Interviewer: The target is a DUF4440 domain-containing protein from an unclassified Microbacterium, possibly just one domain of it: MPDIHDARTAAADESEDAAAAHEPDDELRESLRARESALHSPAVRGDAAALDRILHQDFREIGRSGRLWTRSAIIGALVAEERGAAPEETRDWTIERLGRRHALLTYTISGASGASRHSSLWEHDGLEWRLRFHQGTYITPTP

The starting design is a 64-residue minibinder: MGINKEAFASLSPEKQEEFIQMVVEQVKRANGGEELTDEEIAEVREAVANGPRPEYREDYRRFQ

Predicted starting complex, target first:
């Protein structure tokens, strides 16, 4: 393993023990990335109850096509569709807390259909973090 | 639980309707068991019918 991974593991343990001011943001970043990634898993995307727990009641999505999807429409599409064989790769993750109840995630998805940039707004409703809004935008291919 | 777009398109209209109603029931469960409004049902129908279409297929398939 690279020395960076070993040093980071040790530093993270010390930060969790010593630096309360930084732990909420670091823990939040890891938690929200995990929730975003879980939304993409076959088990969650085919499970209406799991989707209900993750998606805010007012959730909307603008698809890569530019189409606006309501919560009911996107859940219906996900439940109806047989999941594909392999996930696309993700990279360039950023996670930024915008306030006590809001965070913005951005990342890149690469796959057979090309690359796209994605943004997700997460909102804490007093009980849990839920996905409030998502938008994907195709990246124009370079020549 | 799900169905691929080719299999859905090959169903008779009656079987397509049965499948749509099954999806509506799942969305109802995802909405706390509350009945869907006519508008929500129409949105689900359109999503199921147009979800297999190439121009919309990638909108919700973030991991394929």
């Amino acid at each position: 393993m690279p020395d960076i991974h070993d040093a980071r593991t040790a530093a993270a343990d010390e930060s969790e023990d010593a630096a309360a001011a930084h732990e909420p943001d670091d823990e939040l970043r890891e938690s929200l990335r995990a929730r975003e990634s879980a939304l993409h898993s076959p088990a969650v995307r085919g499970d209406a109850a799991a989707l209900d727990r993750i998606l805010h009641q007012d959730f909307r999505e603008i698809g890569r096509s530019g189409r606006l999807w309501t919560r009911s429409a996107i859940i219906g599409a996900l439940v109806a569709e047989e999941r594909g064989a392999a996930p696309e790769e993700t990279r360039d993750w950023t996670i930024e807390r915008l306030g006590r109840r809001h965070a913005l995630l951005t990342y890149t998805i690469s796959g057979a259909s090309g690359a796209s940039r994605h943004s997700s707004l997460w909102e804490h409703d007093g009980l849990e973090w839920r996905l409030r809004f998502h938008q994907g935008t195709y990246i124009t291919p370079t020549p | 639980m799900g169905i691929n777009k080719e299999a859905f398109a090959s169903l008779s209209p009656e079987k397509q309707e049965e499948f749509i109603q099954m999806v509506v029931e799942q969305v109802k469960r995802a909405n706390g068991g509350e009945e869907l409004t006519d508008e929500e049902i129409a949105e689900v129908r359109e999503a199921v019918a147009n979800g297999p279409r190439p121009e919309y297929r990638e909108d919700y398939r973030r991991f394929q």

Where does it sit?

Designer: Its second and third helices lie against the target helix running from R71 to A80. Its C-terminal loop reaches across the target's R64, S65, R67 and W69 toward H40. The structures are modeled, so every binding effect here is a prediction rather than a measurement.

Interviewer: Is the binder edit F63L harmful or helpful to the complex?

Designer: Neither; it is predicted to be roughly neutral and is not kept. In the C-terminal loop, F63 packs against the target's H40, P87 and T90. The smaller leucine retains only H40, so the other contacts seem dispensable.

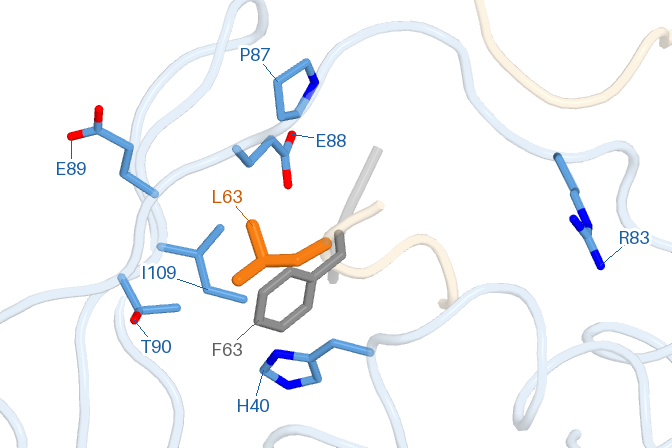
F63L near target H40, P87 and T90, with the old side chain gray, the new one orange and target residues blue. Dashes in these pictures mark polar contacts in a single prediction; the text follows the consensus of the predictions, so the two can differ.

Interviewer: With E46K, is binding tightened or loosened?

Designer: Loosened, by the look of the model. E46, in helix 3, forms a salt bridge with target R67. The variant has no reliable placement, plausibly because lysine turns that attraction into repulsion.

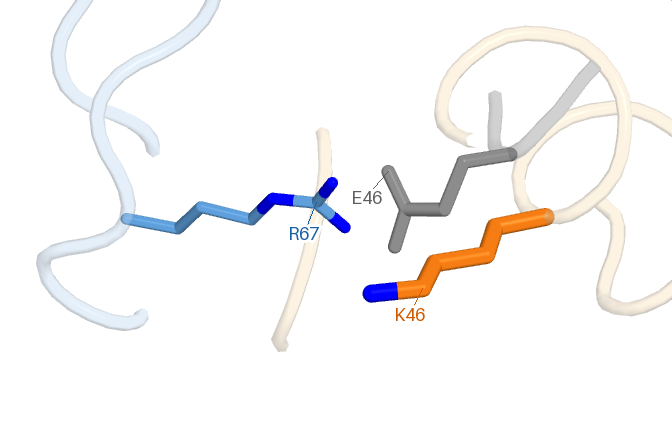
E46K beside target R67.

Interviewer: If we make Q26L and Y60F, do we lose affinity?

Designer: No, predicted affinity holds, though neither edit is adopted. In helix 2, Q26 rests on target V79, which leucine only grazes. In the loop, phenylalanine gives up Y60's hydrogen bond to target E81 but keeps the packing on W69, I74, A77 and L78. The ring may matter more than the hydroxyl.

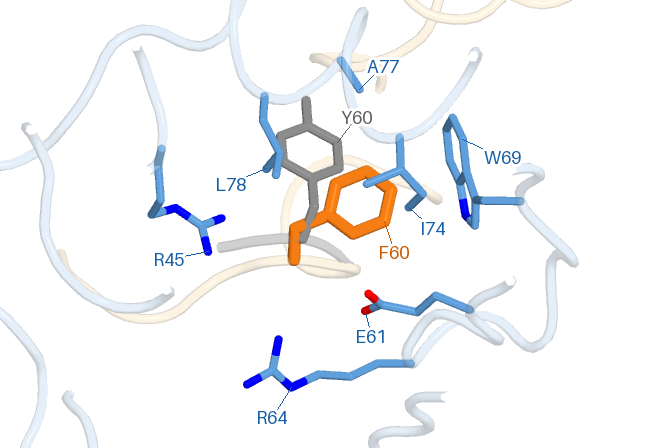
Y60F among target W69, I74, A77 and L78.

Interviewer: Do F19V and D59Y harm or help?

Designer: They are predicted to harm greatly. F19, in helix 2, covers target A80. The loop residue D59 hydrogen-bonds to the target's R64 and S65 backbone and to the S65 and W69 side chains. Tyrosine probably cannot reproduce that network, but the variant docks too uncertainly to apportion blame.

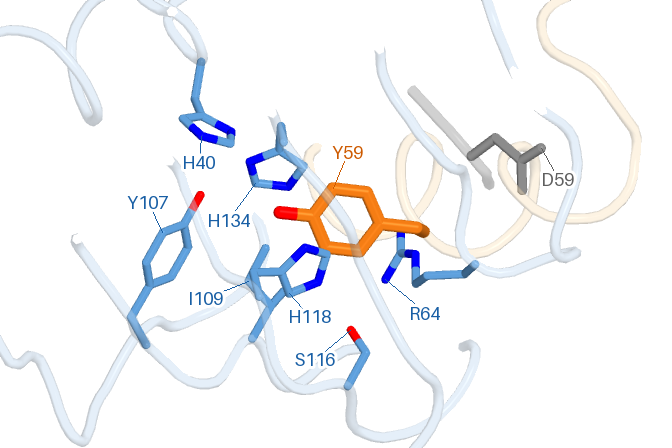
D59Y overlaid on the earlier pose, near target H40, R64 and I109.

Interviewer: Does Q26L alone tighten or loosen binding?

Designer: It loosens it in the prediction. Leucine might seem a natural replacement for glutamine against target V79, yet no dependable pose emerges, and the contacts don't say why. Y60F may have been compensating in the earlier pair.

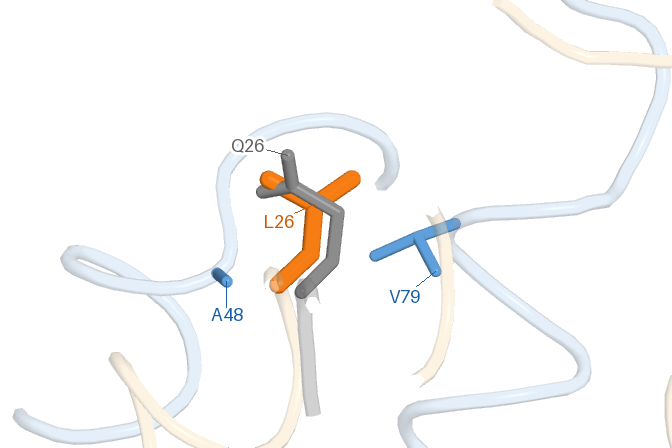
Q26L near target A48 and V79.

Interviewer: Do we lose affinity with A30S and D59E?

Designer: Yes, predicted affinity falls sharply. A30, in helix 2, nestles against target A48 and I75, and serine makes that spot polar. Glutamate keeps D59's charge but adds a carbon, perhaps overshooting its partners. With no trustworthy pose, either edit could be responsible.

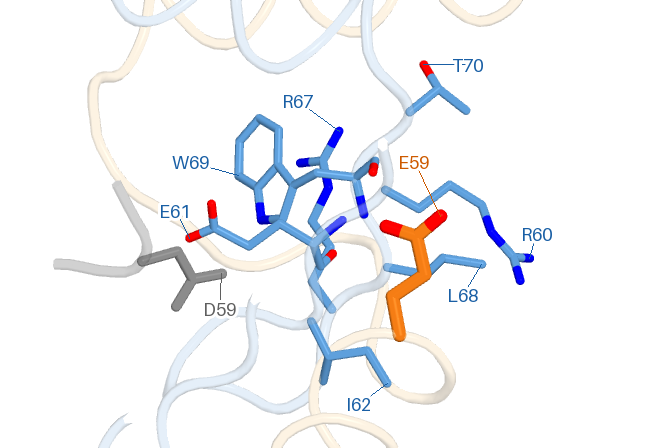
D59E overlaid on the earlier pose, near target E61, R67 and W69.

Interviewer: Are F19S and E55K harmful or helpful?

Designer: Harmful, the model suggests. Serine removes the ring covering target A80, while lysine reverses the charge of a loop residue that only brushes target S65. The lost ring is a plausible cause, but the edits are not separated and the binder's placement is uncertain.

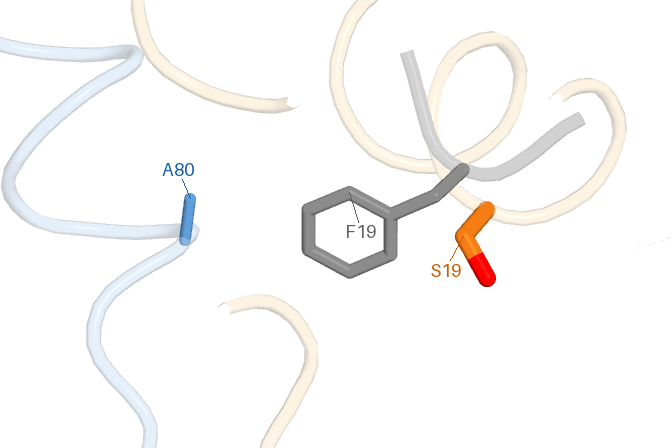
F19S near target A80.

Interviewer: With E40Q, is binding tightened or loosened?

Designer: Tightened, as modeled, and this becomes the best design so far. In helix 3, E40 packs against target S72. Glutamine touches it less, but the binder's E43 gains a hydrogen bond to it. Removing a negative charge near E43 may help that bond form.

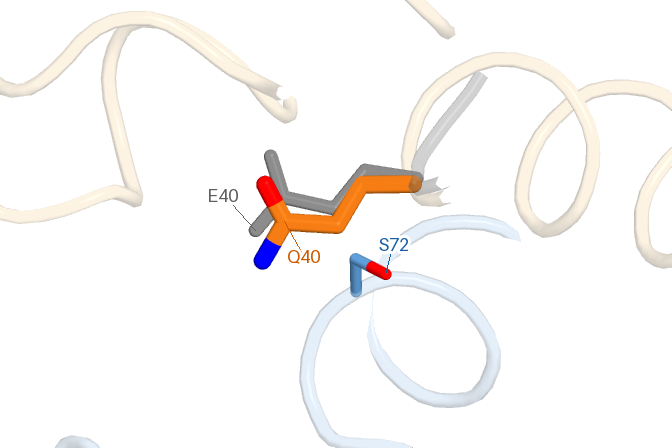
E40Q beside target S72.

Interviewer: If we add F19M and Y56E, do we lose affinity?

Designer: Yes, the expected loss is large. Methionine fails to hold F19's contact with target A80. In the loop, Y56 lies against target R67 and W69; glutamate gains a salt bridge to R67 but loses W69. The new charge pair apparently cannot make up for losing both rings.

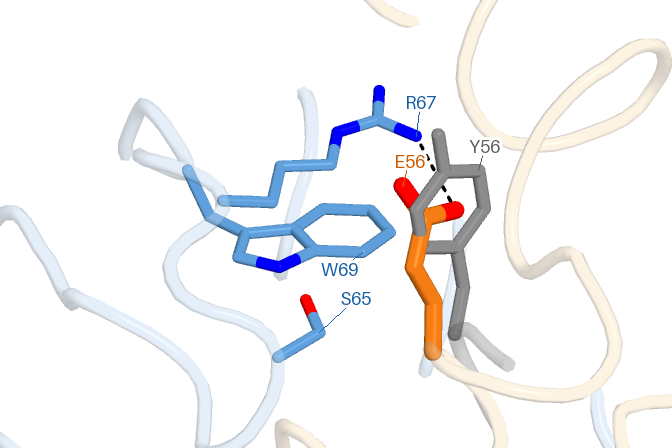
Y56E near target S65, R67 and W69.

Interviewer: Are E58R and D59L harmful or helpful?

Designer: Very harmful, by prediction. In the loop, E58 forms a salt bridge and a backbone hydrogen bond with target R64. Arginine brings a like charge there, and leucine's side chain cannot make D59's hydrogen bonds. Neither keeps a stable contact, the binder shifts, and its Y56 and Y60 both leave target W69.

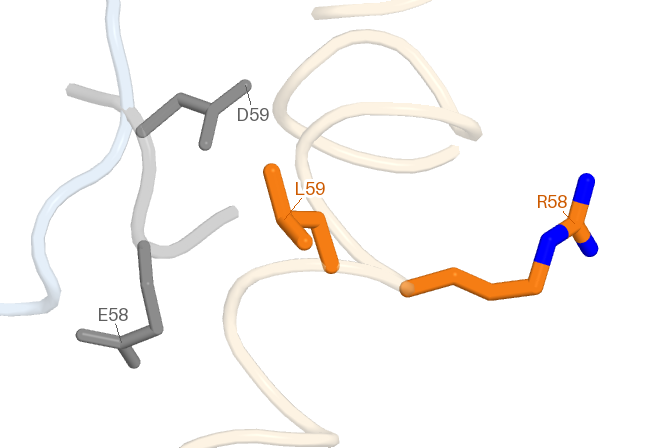
D59L and E58R, with the old binder overlaid on the new pose and no target residue close enough to draw.

Interviewer: Do V48K and E55D tighten or loosen binding?

Designer: They loosen it greatly in the model. V48, in helix 3, packs against target A80, so lysine puts a long, charged chain on a nonpolar contact. Aspartate shortens a side chain that hardly reaches target S65. No convincing pose remains to distinguish their effects.

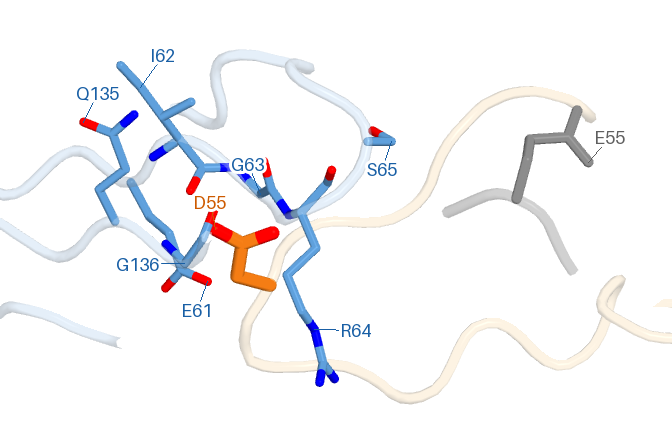
E55D overlaid on the earlier pose, near target G63, R64 and S65.

Interviewer: Do Q26L and V48K together cost affinity?

Designer: Yes, predicted affinity falls. Leucine stays on target V79, and lysine gains a salt bridge to target E81 and hydrogen bonds to the helix backbone. However, the binder's V23 leaves target A80, and its E58 loses the R64 salt bridge. New bonds need not mean a better interface, though Q26L, already unfavorable alone, may share the blame.

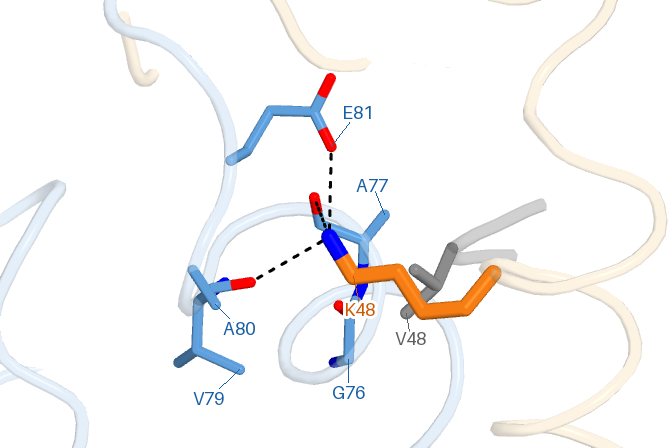
V48K beside target G76, A77, V79, A80 and E81.

Interviewer: Are N4S and V44A harmful or helpful?

Designer: Helpful, according to the prediction, and both join E40Q in the best design so far. In the N-terminal loop, serine keeps a hydrogen bond to target E82, now through backbone. In helix 3, alanine only skims target S72, where valine packed. The binder's Q40 gains a backbone hydrogen bond to S72, and its V48 reaches target G76. A smaller side chain may let the helices settle together, although neither edit appears alone.

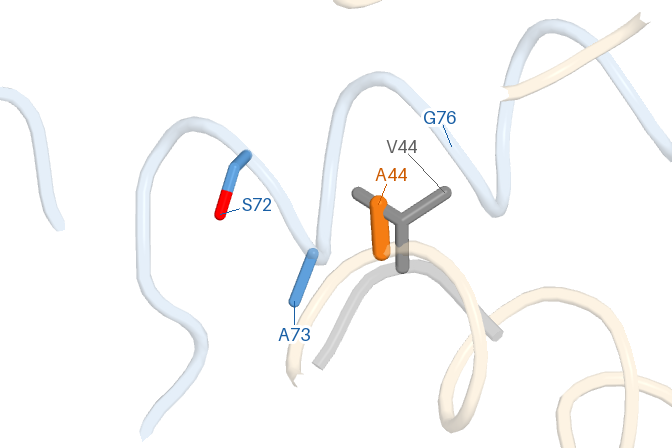
V44A near target S72, A73 and G76.

Interviewer: With N31S and D59N, is binding tightened or loosened?

Designer: Much loosened, by the look of the prediction. Just after helix 2, serine loses N31's hydrogen bond to target Q57. Asparagine is about the size of D59, yet its network dwindles to a light touch on target S65, and the binder's Y60 leaves W69. This suggests the carboxylate itself matters, though N31S could contribute.

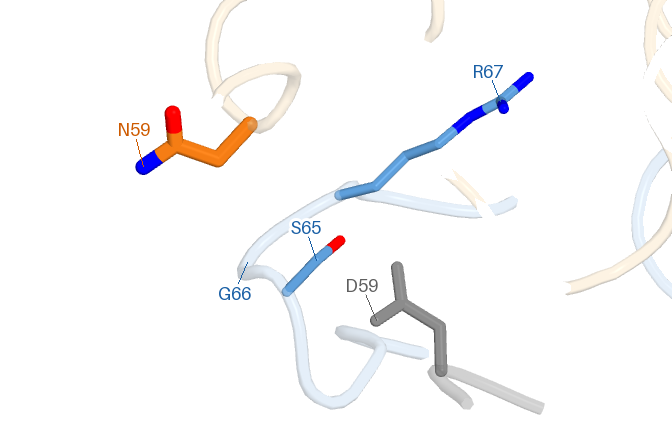
D59N near target S65, G66 and R67, with the old binder overlaid on the new pose.

Interviewer: If we make Y56W, do we lose affinity?

Designer: No, modeled affinity is about the same, so tyrosine stays. Tryptophan lies against the same target residues, R67 and W69, while the binder's Y60 trades its hydrogen bond to E81 for packing on L78. The larger ring seems to fit without adding anything.

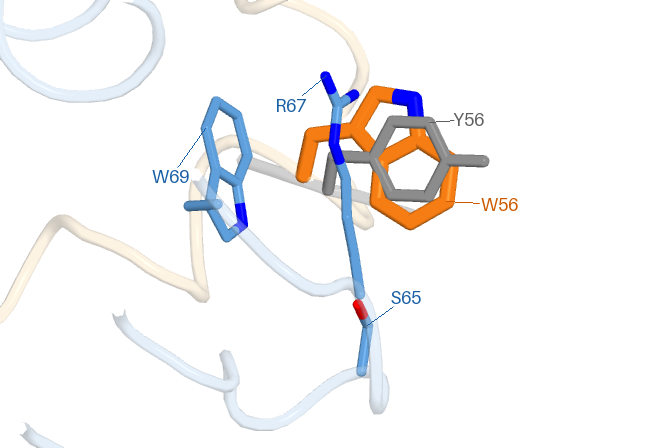
Y56W near target S65, R67 and W69.

Interviewer: Are A30F and Y56F harmful or helpful?

Designer: Strongly harmful, as computed. F56 preserves the packing on target R67 and W69. F30 reaches target A48, A49 and D52, but loses alanine's contact with I75 and its backbone hydrogen bond to R71. Excess bulk at position 30 is the likelier cause, although the missing hydroxyl at 56 cannot be excluded.

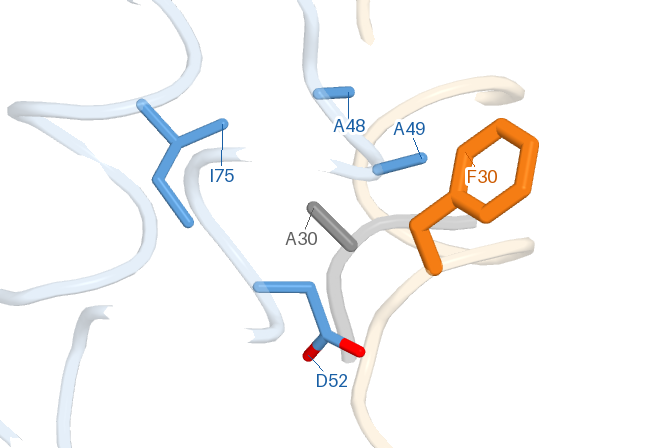
A30F among target A48, A49, D52 and I75.

Interviewer: Do E58D and R62Y tighten or loosen binding?

Designer: They tighten it in the model, giving a new best design so far. Aspartate keeps the backbone hydrogen bond to target R64 but drops the salt bridge. Further along the loop, R62 has salt bridges to target E36 and E61 and a hydrogen bond to H134. Tyrosine gives these up, staying on H40 and adding R45 and P87, while the binder's F63 gains contact with R64. Aromatic packing may suit this patch better, but the credit belongs to the pair.

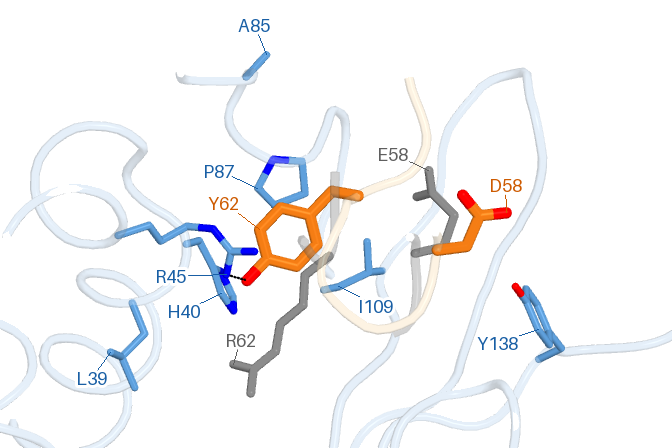
R62Y and E58D, with target residues including H40, R45 and P87.

Interviewer: If we make I3F and D58E, do we lose affinity?

Designer: Yes, it is predicted to fall. In the N-terminal loop, I3 makes backbone hydrogen bonds with target A80 and E82, and phenylalanine keeps only the one to A80. Glutamate restores the R64 salt bridge, but the binder's Y62 leaves target H40 and R45, and its F63 leaves R64. Either edit could account for the decline.

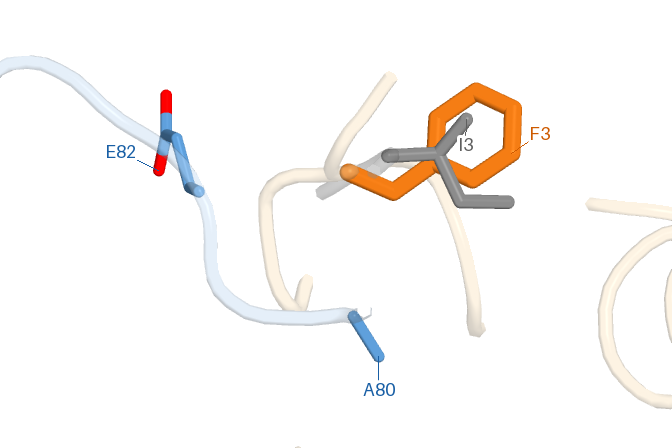
I3F near target A80 and E82.

Interviewer: Which design comes out best overall?

Designer: The one carrying N4S, E40Q, V44A, E58D and R62Y. It is predicted to bind far better than the start, with a confidently modeled interface: MGISKEAFASLSPEKQEEFIQMVVEQVKRANGGEELTDEQIAEAREAVANGPRPEYRDDYRYFQ

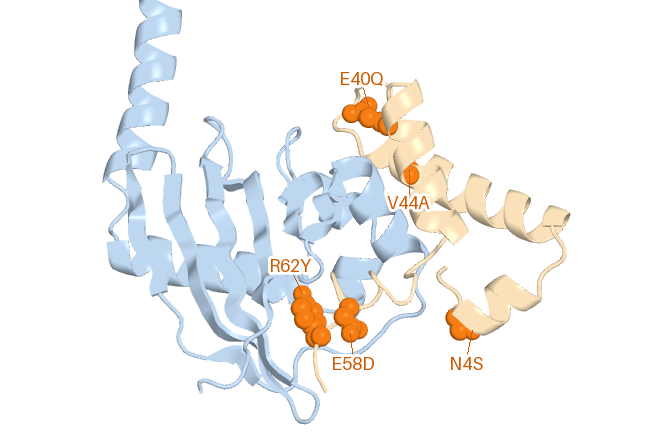
The final complex, with the target pale blue, the binder pale orange and side chains that differ from the start as orange spheres.

Interviewer: What does this target want from a binder?

Designer: Along the target's R71 to A80 helix, the predictions favor nonpolar packing from the binder's F19, V23, V27, A47 and V48, with small residues at 30 and 44. They also favor glutamine at 26 and 40, E43 for hydrogen bonds to target T70 and S72, and E46 opposite target R67.

In the binder's loop, they favor aspartate at 59, bonded to target R64, S65 and W69, flanked by aromatic rings at 56 and 60. D58 and Y62 do well together, while position 63 tolerates leucine in the starting design.

They argue against lysine at 46 or 48, bulk at 30, and replacing F19 or D59, although most of that evidence comes from paired edits. They also discourage gaining a salt bridge at the expense of neighboring packing.